# Design review: a minibinder against a TetR/AcrR ligand-binding domain

The starting design is an 83-residue minibinder that lays two helices against the C-terminal ligand-binding domain of a TetR/AcrR family transcriptional regulator from Mycobacteriaceae. None of these binders has been made or tested, so all structures and binding effects are predictions.

Target: MAEAVMQAYALAEFTLPNTGDLVEDLRTWMHQYAALSAASENVVLVRALAAAAAEDLRDRDTLYQQLTGRFHGAVMHRLQIGISSGQVRADADIEAAADALIGAPLYRMLSVTASVDETIRRYDGLIDTLMRGLLIS

Starting design: NEEEEEEAEALFQFLMTLKNIVRQFLARKFDRRRRREEEEDDDEDDEEEEEEDENIMRALMALLDIIMKLLRKAMEKLEALNQ

Structure prediction before any mutation:
Amino acid sequence: MAEAVMQAYALAEFTLPNTGDLVEDLRTWMHQYAALSAASENVVLVRALAAAAAEDLRDRDTLYQQLTGRFHGAVMHRLQIGISSGQVRADADIEAAADALIGAPLYRMLSVTASVDETIRRYDGLIDTLMRGLLIS
Amino acid sequence: NEEEEEEAEALFQFLMTLKNIVRQFLARKFDRRRRREEEEDDDEDDEEEEEEDENIMRALMALLDIIMKLLRKAMEKLEALNQ
Repeated sequence: MAEAVMQAYALAEFTLPNTGDLVEDLRTWMHQYAALSAASENVVLVRALAAAAAEDLRDRDTLYQQLTGRFHGAVMHRLQIGISSGQVRADADIEAAADALIGAPLYRMLSVTASVDETIRRYDGLIDTLMRGLLIS
Repeated sequence: NEEEEEEAEALFQFLMTLKNIVRQFLARKFDRRRRREEEEDDDEDDEEEEEEDENIMRALMALLDIIMKLLRKAMEKLEALNQ
């Protein structure tokens, strides 16, 4: 179980697709986090790192520089491609969207008990809601 | 096979990154405890902060034990795949 959690994180950066369909690419990526929300080892990992980072800005910076910044950067990059391709408005706040997409799994891992299926539905709903504000219609 | 080796390598690198982060966090907590002992400052805020630090250190040490076990396992797998 612990190995599976670590493997999921190890691969997450490489599995954000760029297929031309932004909404589906984000869904594919976010669904990986749904399985993690059911793993107690993930809660231990997240709690330990978050608690340490909250107490010292240098530790927060270390965590971002060495780990969490990679996930945030992957989302930002994919959304920037959306801007460049004309799918996403040039004036969209893609950093806020990336913050929401990274933060929602964290919130639910710490605060909500839910099935994998319910978690997937919630992430799909988040993506749909955000895209109504980002895409050129 | 090539896919299996790539996945094992990714896991090994992630675990090494996580180990380095956890060790840096622990080193900082140990430094805070050492300096607190040298200053001999016993105000109420220091006592509450010390308790919280000890709880975090305990959690980080438990996490480090898991990481080190998984690193040994990942290294053995990579050695086997390279034979």

On the binder's first helix, L11, F14, L15 and L18 gather around target M6, I21 meets target L63, Q66 and L67, and F25 covers target L49 and A52. Binder R28 forms a salt bridge with target D59, as K29 and R32 do with target E55. From the second helix, I56, L60 and L63 rest along the target between L45 and E55. Each trial edits the working design, the best binder so far.

## Trial 1: F25V/K29E/L70F

F25V/K29E/L70F is predicted to reduce binding sharply. Valine would cover less of target L49 and A52 than the F25 ring, and E29 turns the salt bridge with target E55 into a potential repulsion. F70 adds bulk beside target A2 and E3. No reliable pose emerges, and any of the three could be responsible.

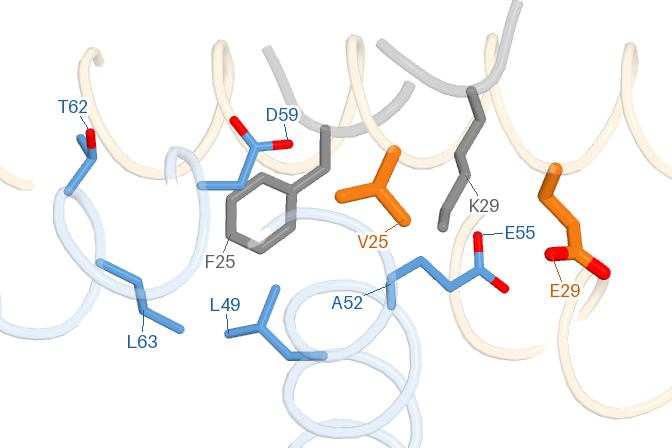
F25V and K29E near target L49, A52, E55 and D59, with old side chains gray, new ones orange and target residues blue. The close-ups each come from a single predicted structure, whose polar contacts are dashed; the discussion ignores those that don't recur across predictions.

## Trial 2: A10V/L63Y

For A10V/L63Y, modelled binding is much lower, with no dependable placement. Binder A10 only grazes the target, while binder L63 lies against target L45. A large, hydroxyl-bearing ring may fit poorly there, though valine's branching could also strain the first helix.

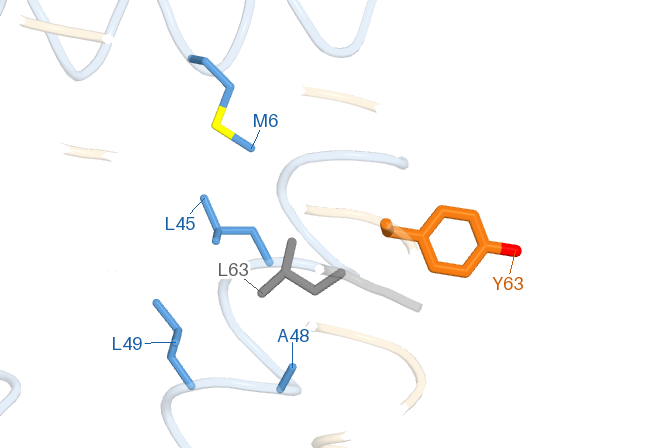
L63Y laid onto the earlier pose, beside target L45, A48 and L49.

## Trial 3: R32E/L60I/L63I

With R32E/L60I/L63I, the binder likely ranks far below the working design. E32 puts an acid where arginine paired with target E55. The isoleucines keep hydrophobic character at target A48 and L45 but branch closer to the backbone. The pose becomes uncertain, leaving charge and shape both suspect.

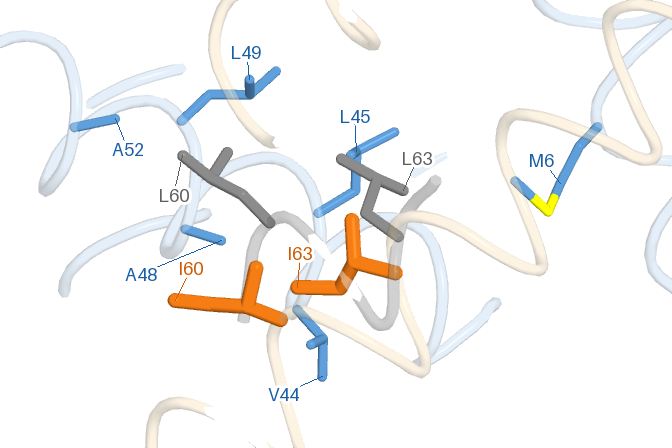
L60I and L63I facing target L45, A48 and L49.

## Trial 4: K73E/N82R

Carrying K73E/N82R, the modelled complex appears more stable than the working design's. E73 trades a salt bridge with target E3 for a like-charge pairing, and position 82 has no persistent contact before or after. An unfavorable approach of binder R35 to target R58 disappears, but the contacts do not really explain the gain. Both edits carry forward.

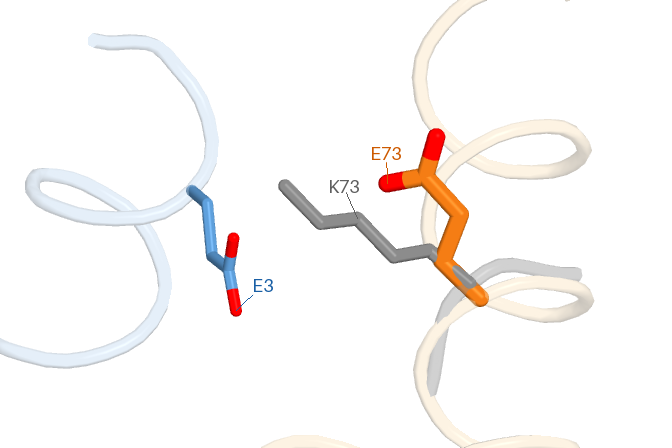
K73E beside target E3.

## Trial 5: A10Y/A59I

The prediction for A10Y/A59I is a large loss of binding. Binder A10 brushes target A10, L11 and F14, and binder A59 brushes target A48. These margins may lack room for the larger side chains, although without a trustworthy pose no clash can be established.

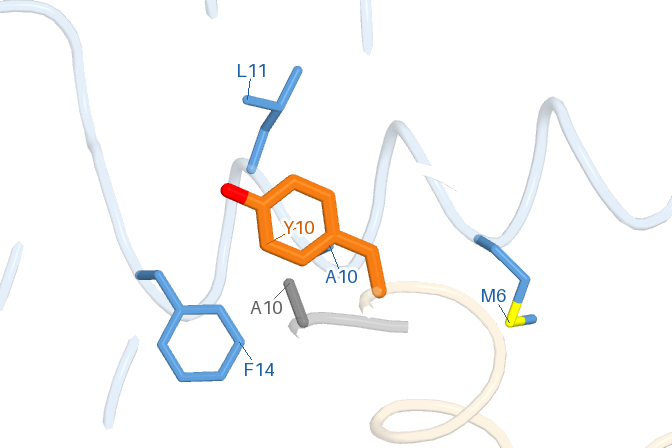
A10Y near target A10, L11 and F14.

## Trial 6: I56L/L60F

For I56L/L60F, computed binding is far weaker, and the binder has no clear position. Binder I56 and L60 sit against target A51, A52 and A48. Alanines offer a shallow surface, which may not accommodate a reshaped chain or an added ring.

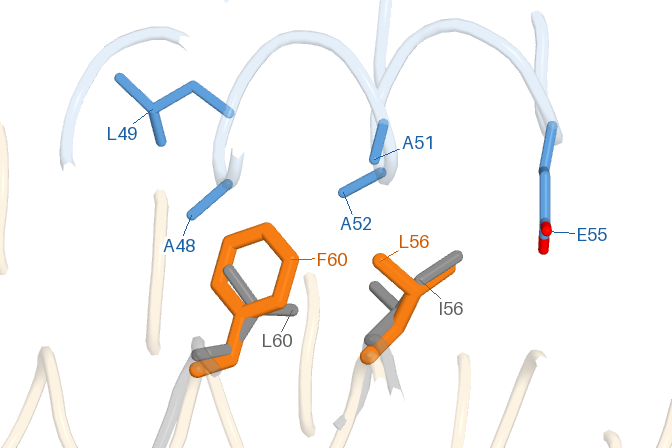
I56L and L60F laid onto the earlier pose, over target A48, A51 and A52.

## Trial 7: E7L/I66A

With E7L/I66A, the binder is expected to fall far behind the working design. Binder E7 makes a backbone hydrogen bond with target Q7, and I66 only skims target A2. Such modest contacts do not explain why the pose becomes unreliable.

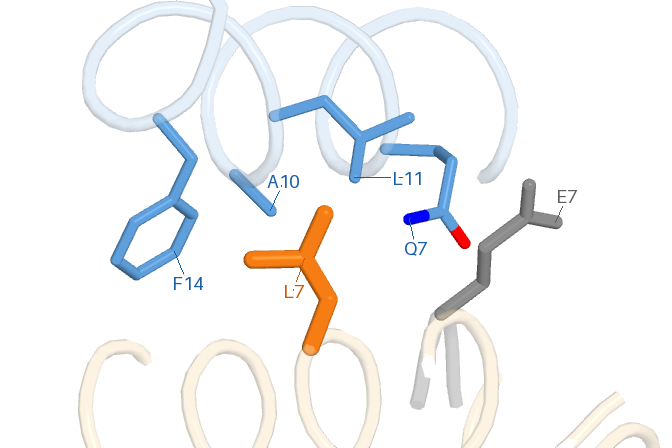
E7L laid onto the earlier pose, near target Q7, A10 and L11.

## Trial 8: L11Q/Q13E/M75A

Carrying L11Q/Q13E/M75A, the predicted complex looks much less stable and has no settled arrangement. Q11 puts a polar amide where leucine rested against target E3, M6 and Q7. Binder Q13 and M75 have no lasting target contacts, but their edits cannot be cleared on that basis.

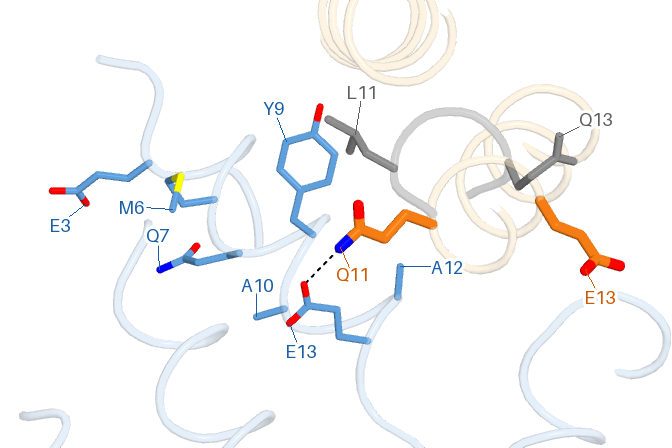
L11Q and Q13E near target E3, M6, Q7 and E13.

## Trial 9: L18F/R28K/L60Q

L18F/R28K/L60Q is predicted to weaken binding greatly. F18 adds bulk between target M6 and L45, and Q60 brings polarity to target A48. K28 keeps the charge that paired with target D59 but lacks arginine's broad hydrogen-bonding group. With no credible pose, these effects cannot be separated.

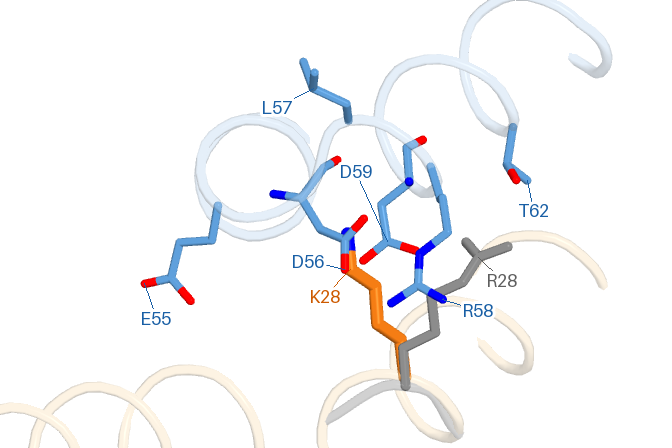
R28K laid onto the earlier pose, beside target R58, D59 and T62.

## Trial 10: I21M/D53N

For I21M/D53N, modelled binding drops steeply, and the placement is doubtful. N53 removes a negative charge near target E55, which should be harmless in principle. Suspicion therefore leans toward flexible methionine, which may fit target L63, Q66 and L67 less snugly than isoleucine.

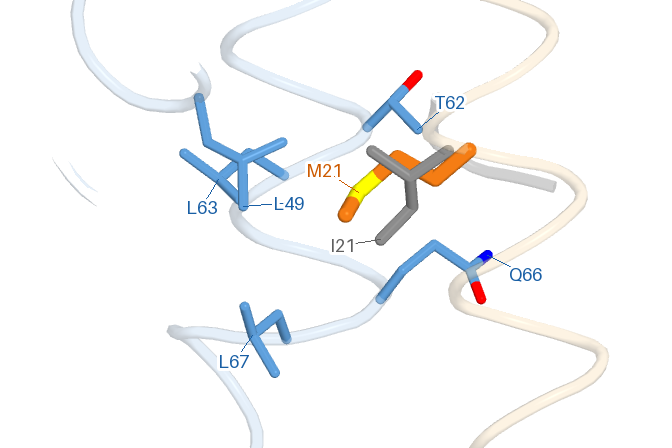
I21M among target L63, Q66 and L67.

## Trial 11: L11Q/Q24I

With L11Q/Q24I, the binder likely ranks far above the working design, and both edits are kept. The pose shifts. Position 11 leaves target E3, M6 and Q7 to lie against target L36 and hydrogen-bond to N42. I24 replaces a hydrogen bond to target T62 with nonpolar contact. Binder F12 takes over target M6 and Y9 from binder F14, binder Q13 reaches target E13, and binder E7 loses its backbone bond.

L11Q also appears in trial 8, so its value seems to depend on the accompanying edits. Neither edit is tested alone.

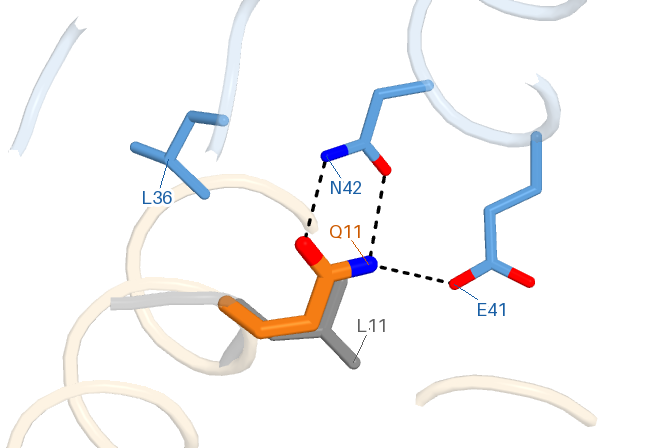
L11Q beside target L36, E41 and N42, with the old binder laid onto the new pose.

## Trial 12: M16A/A59F

Carrying M16A/A59F, the computed complex appears far less stable than the working design's. Binder M16 now covers target M6 and A10, a reach alanine lacks. Binder A59 has no regular target contact, so phenylalanine might instead disturb the binder's own fold. No convincing pose remains to distinguish these explanations.

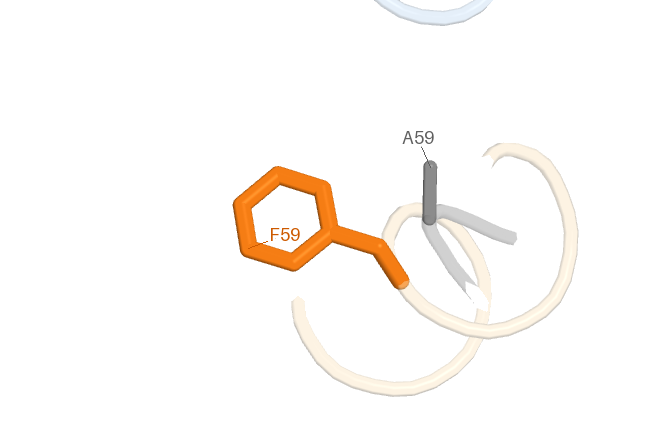
A59F laid onto the earlier pose, with no target residue close enough to draw.

## Trial 13: I21R/M75S

The predicted effect of I21R/M75S is a severe loss of binding, with no secure placement. Binder I21 nestles among target L49, L63, Q66 and L67, a largely nonpolar site where a charge is probably costly. S75 also removes the methionine that lies against target Y9.

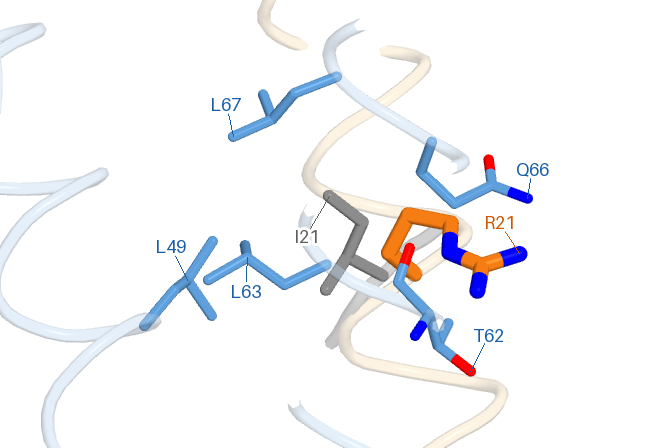
I21R laid onto the earlier pose, among target L49, L63, Q66 and L67.

## Trial 14: Q11L/K29N/L60N

For Q11L/K29N/L60N, expected binding is much lower, and the pose is unresolved. Restoring leucine at 11 forfeits the hydrogen bond to target N42, while N60 makes the contact with target A52 polar. Either seems a likelier cause than editing K29, which only brushes target D56 and D59.

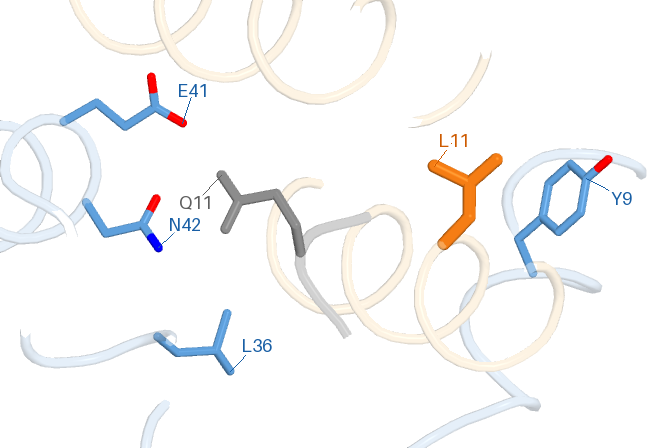
Q11L laid onto the earlier pose, near target L36 and N42.

## Trial 15: Q11D/Q13N

With Q11D/Q13N, the binder likely sits far below the working design. Both side chains shorten, so they may miss the hydrogen bonds that binder Q11 makes to target N42 and Q13 makes to the backbone of target E13. D11 also adds charge beside target L36. The placement is too uncertain to confirm this.

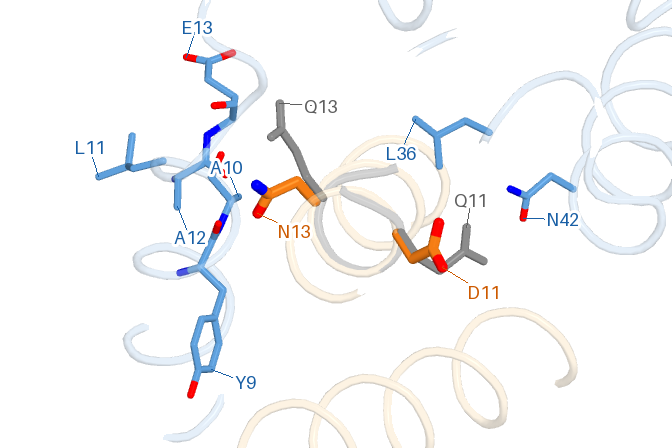
Q11D and Q13N laid onto the earlier pose, near target E13, L36 and N42.

## Trial 16: I24R/I56W

Carrying I24R/I56W, the modelled complex appears much less stable and lacks a reliable geometry. R24 replaces a compact contact on target T62 with a long, charged chain. W56 puts a bulky ring system where isoleucine meets target A52, plausibly crowding that shallow surface.

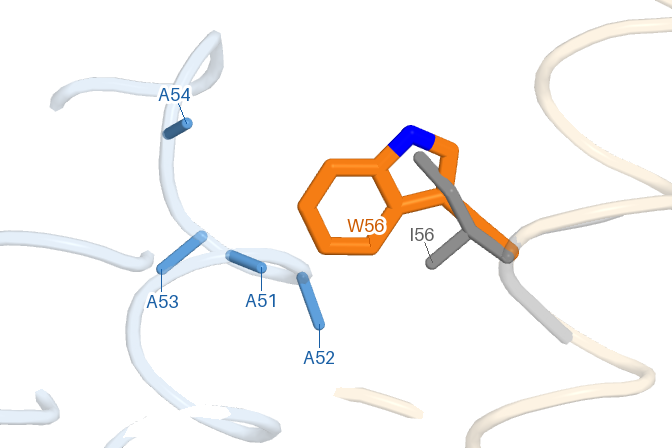
I56W laid onto the earlier pose, over target A51 to A54.

## Trial 17: A10L/Q13E/L63V

A10L/Q13E/L63V is predicted to enhance binding, and all three edits are kept. L10 retains target F14 and exchanges target L36 for Q32 and Y33. Binder E13 leaves target E13 for a salt bridge with target R70. V63 draws back from target L45, A48 and L49, while binder I66 gains L45 and E6 hydrogen-bonds to target Q32. Contacts from binder Q11 to target L36, F25 to L49 and L71 to M6 lapse.

The salt bridge and leucine's reach are plausible contributors, though neither is isolated. Q13E and other edits at 10 and 63 fare poorly before the pose shift, so context probably matters.

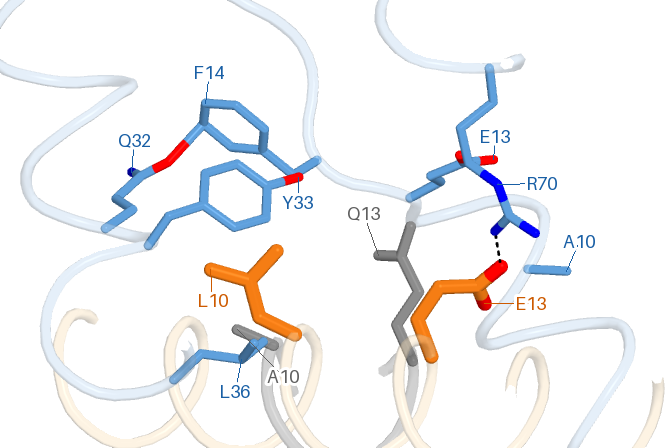
A10L and Q13E near target F14, Q32, Y33 and R70.

## The resulting design and the target's preferences

The best design overall combines A10L/L11Q/Q13E/Q24I/L63V/K73E/N82R. It is predicted to bind far better than the start, with a confidently modelled interface.

Final design: NEEEEEEAELQFEFLMTLKNIVRIFLARKFDRRRRREEEEDDDEDDEEEEEEDENIMRALMAVLDIIMKLLREAMEKLEALRQ

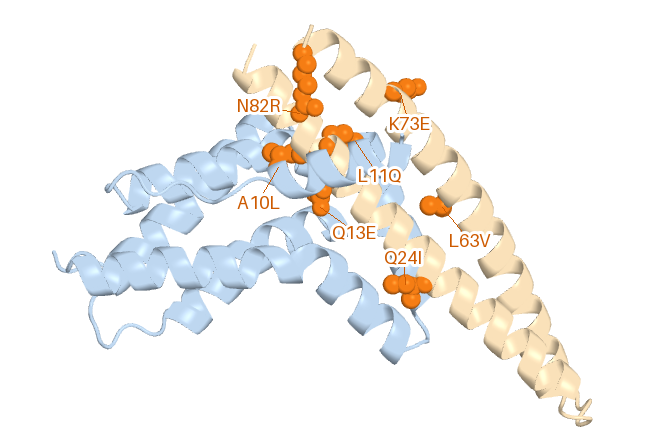
The whole final complex, with the target pale blue, the binder pale orange and side chains that differ from the start as orange spheres.

The predictions favor a hydrophobic strip along the binder's first helix. Aromatic F12, F14 and F25 cover target M6/Y9, L36/V46/M109 and A53/T62 respectively. Aliphatic L10 meets target F14 and Y33, M16 meets M6, L18 and I21 fill the L45/L49/L63/L67 patch, and I24 rests on T62. The second helix adds medium-sized aliphatic chains, with I56 and L60 at target A52, I66 and I67 at L45, and M75 at Y9.

Around this strip, the predictions favor polar side chains with enough reach: binder Q11 for target N42, E13 for R70, R28 for D59 and R32 for D56. Binder R82 also hydrogen-bonds to target Y9.

They disfavor designs with large rings at binder 56, 59, 60 or 63, polar residues at 60, arginine at 21 or 24, acids at 29 or 32, or shortened polar chains at 11 and 13. Every trial combines edits, so these cautions apply to the combinations tried, and an edit that fares poorly in one setting may suit another.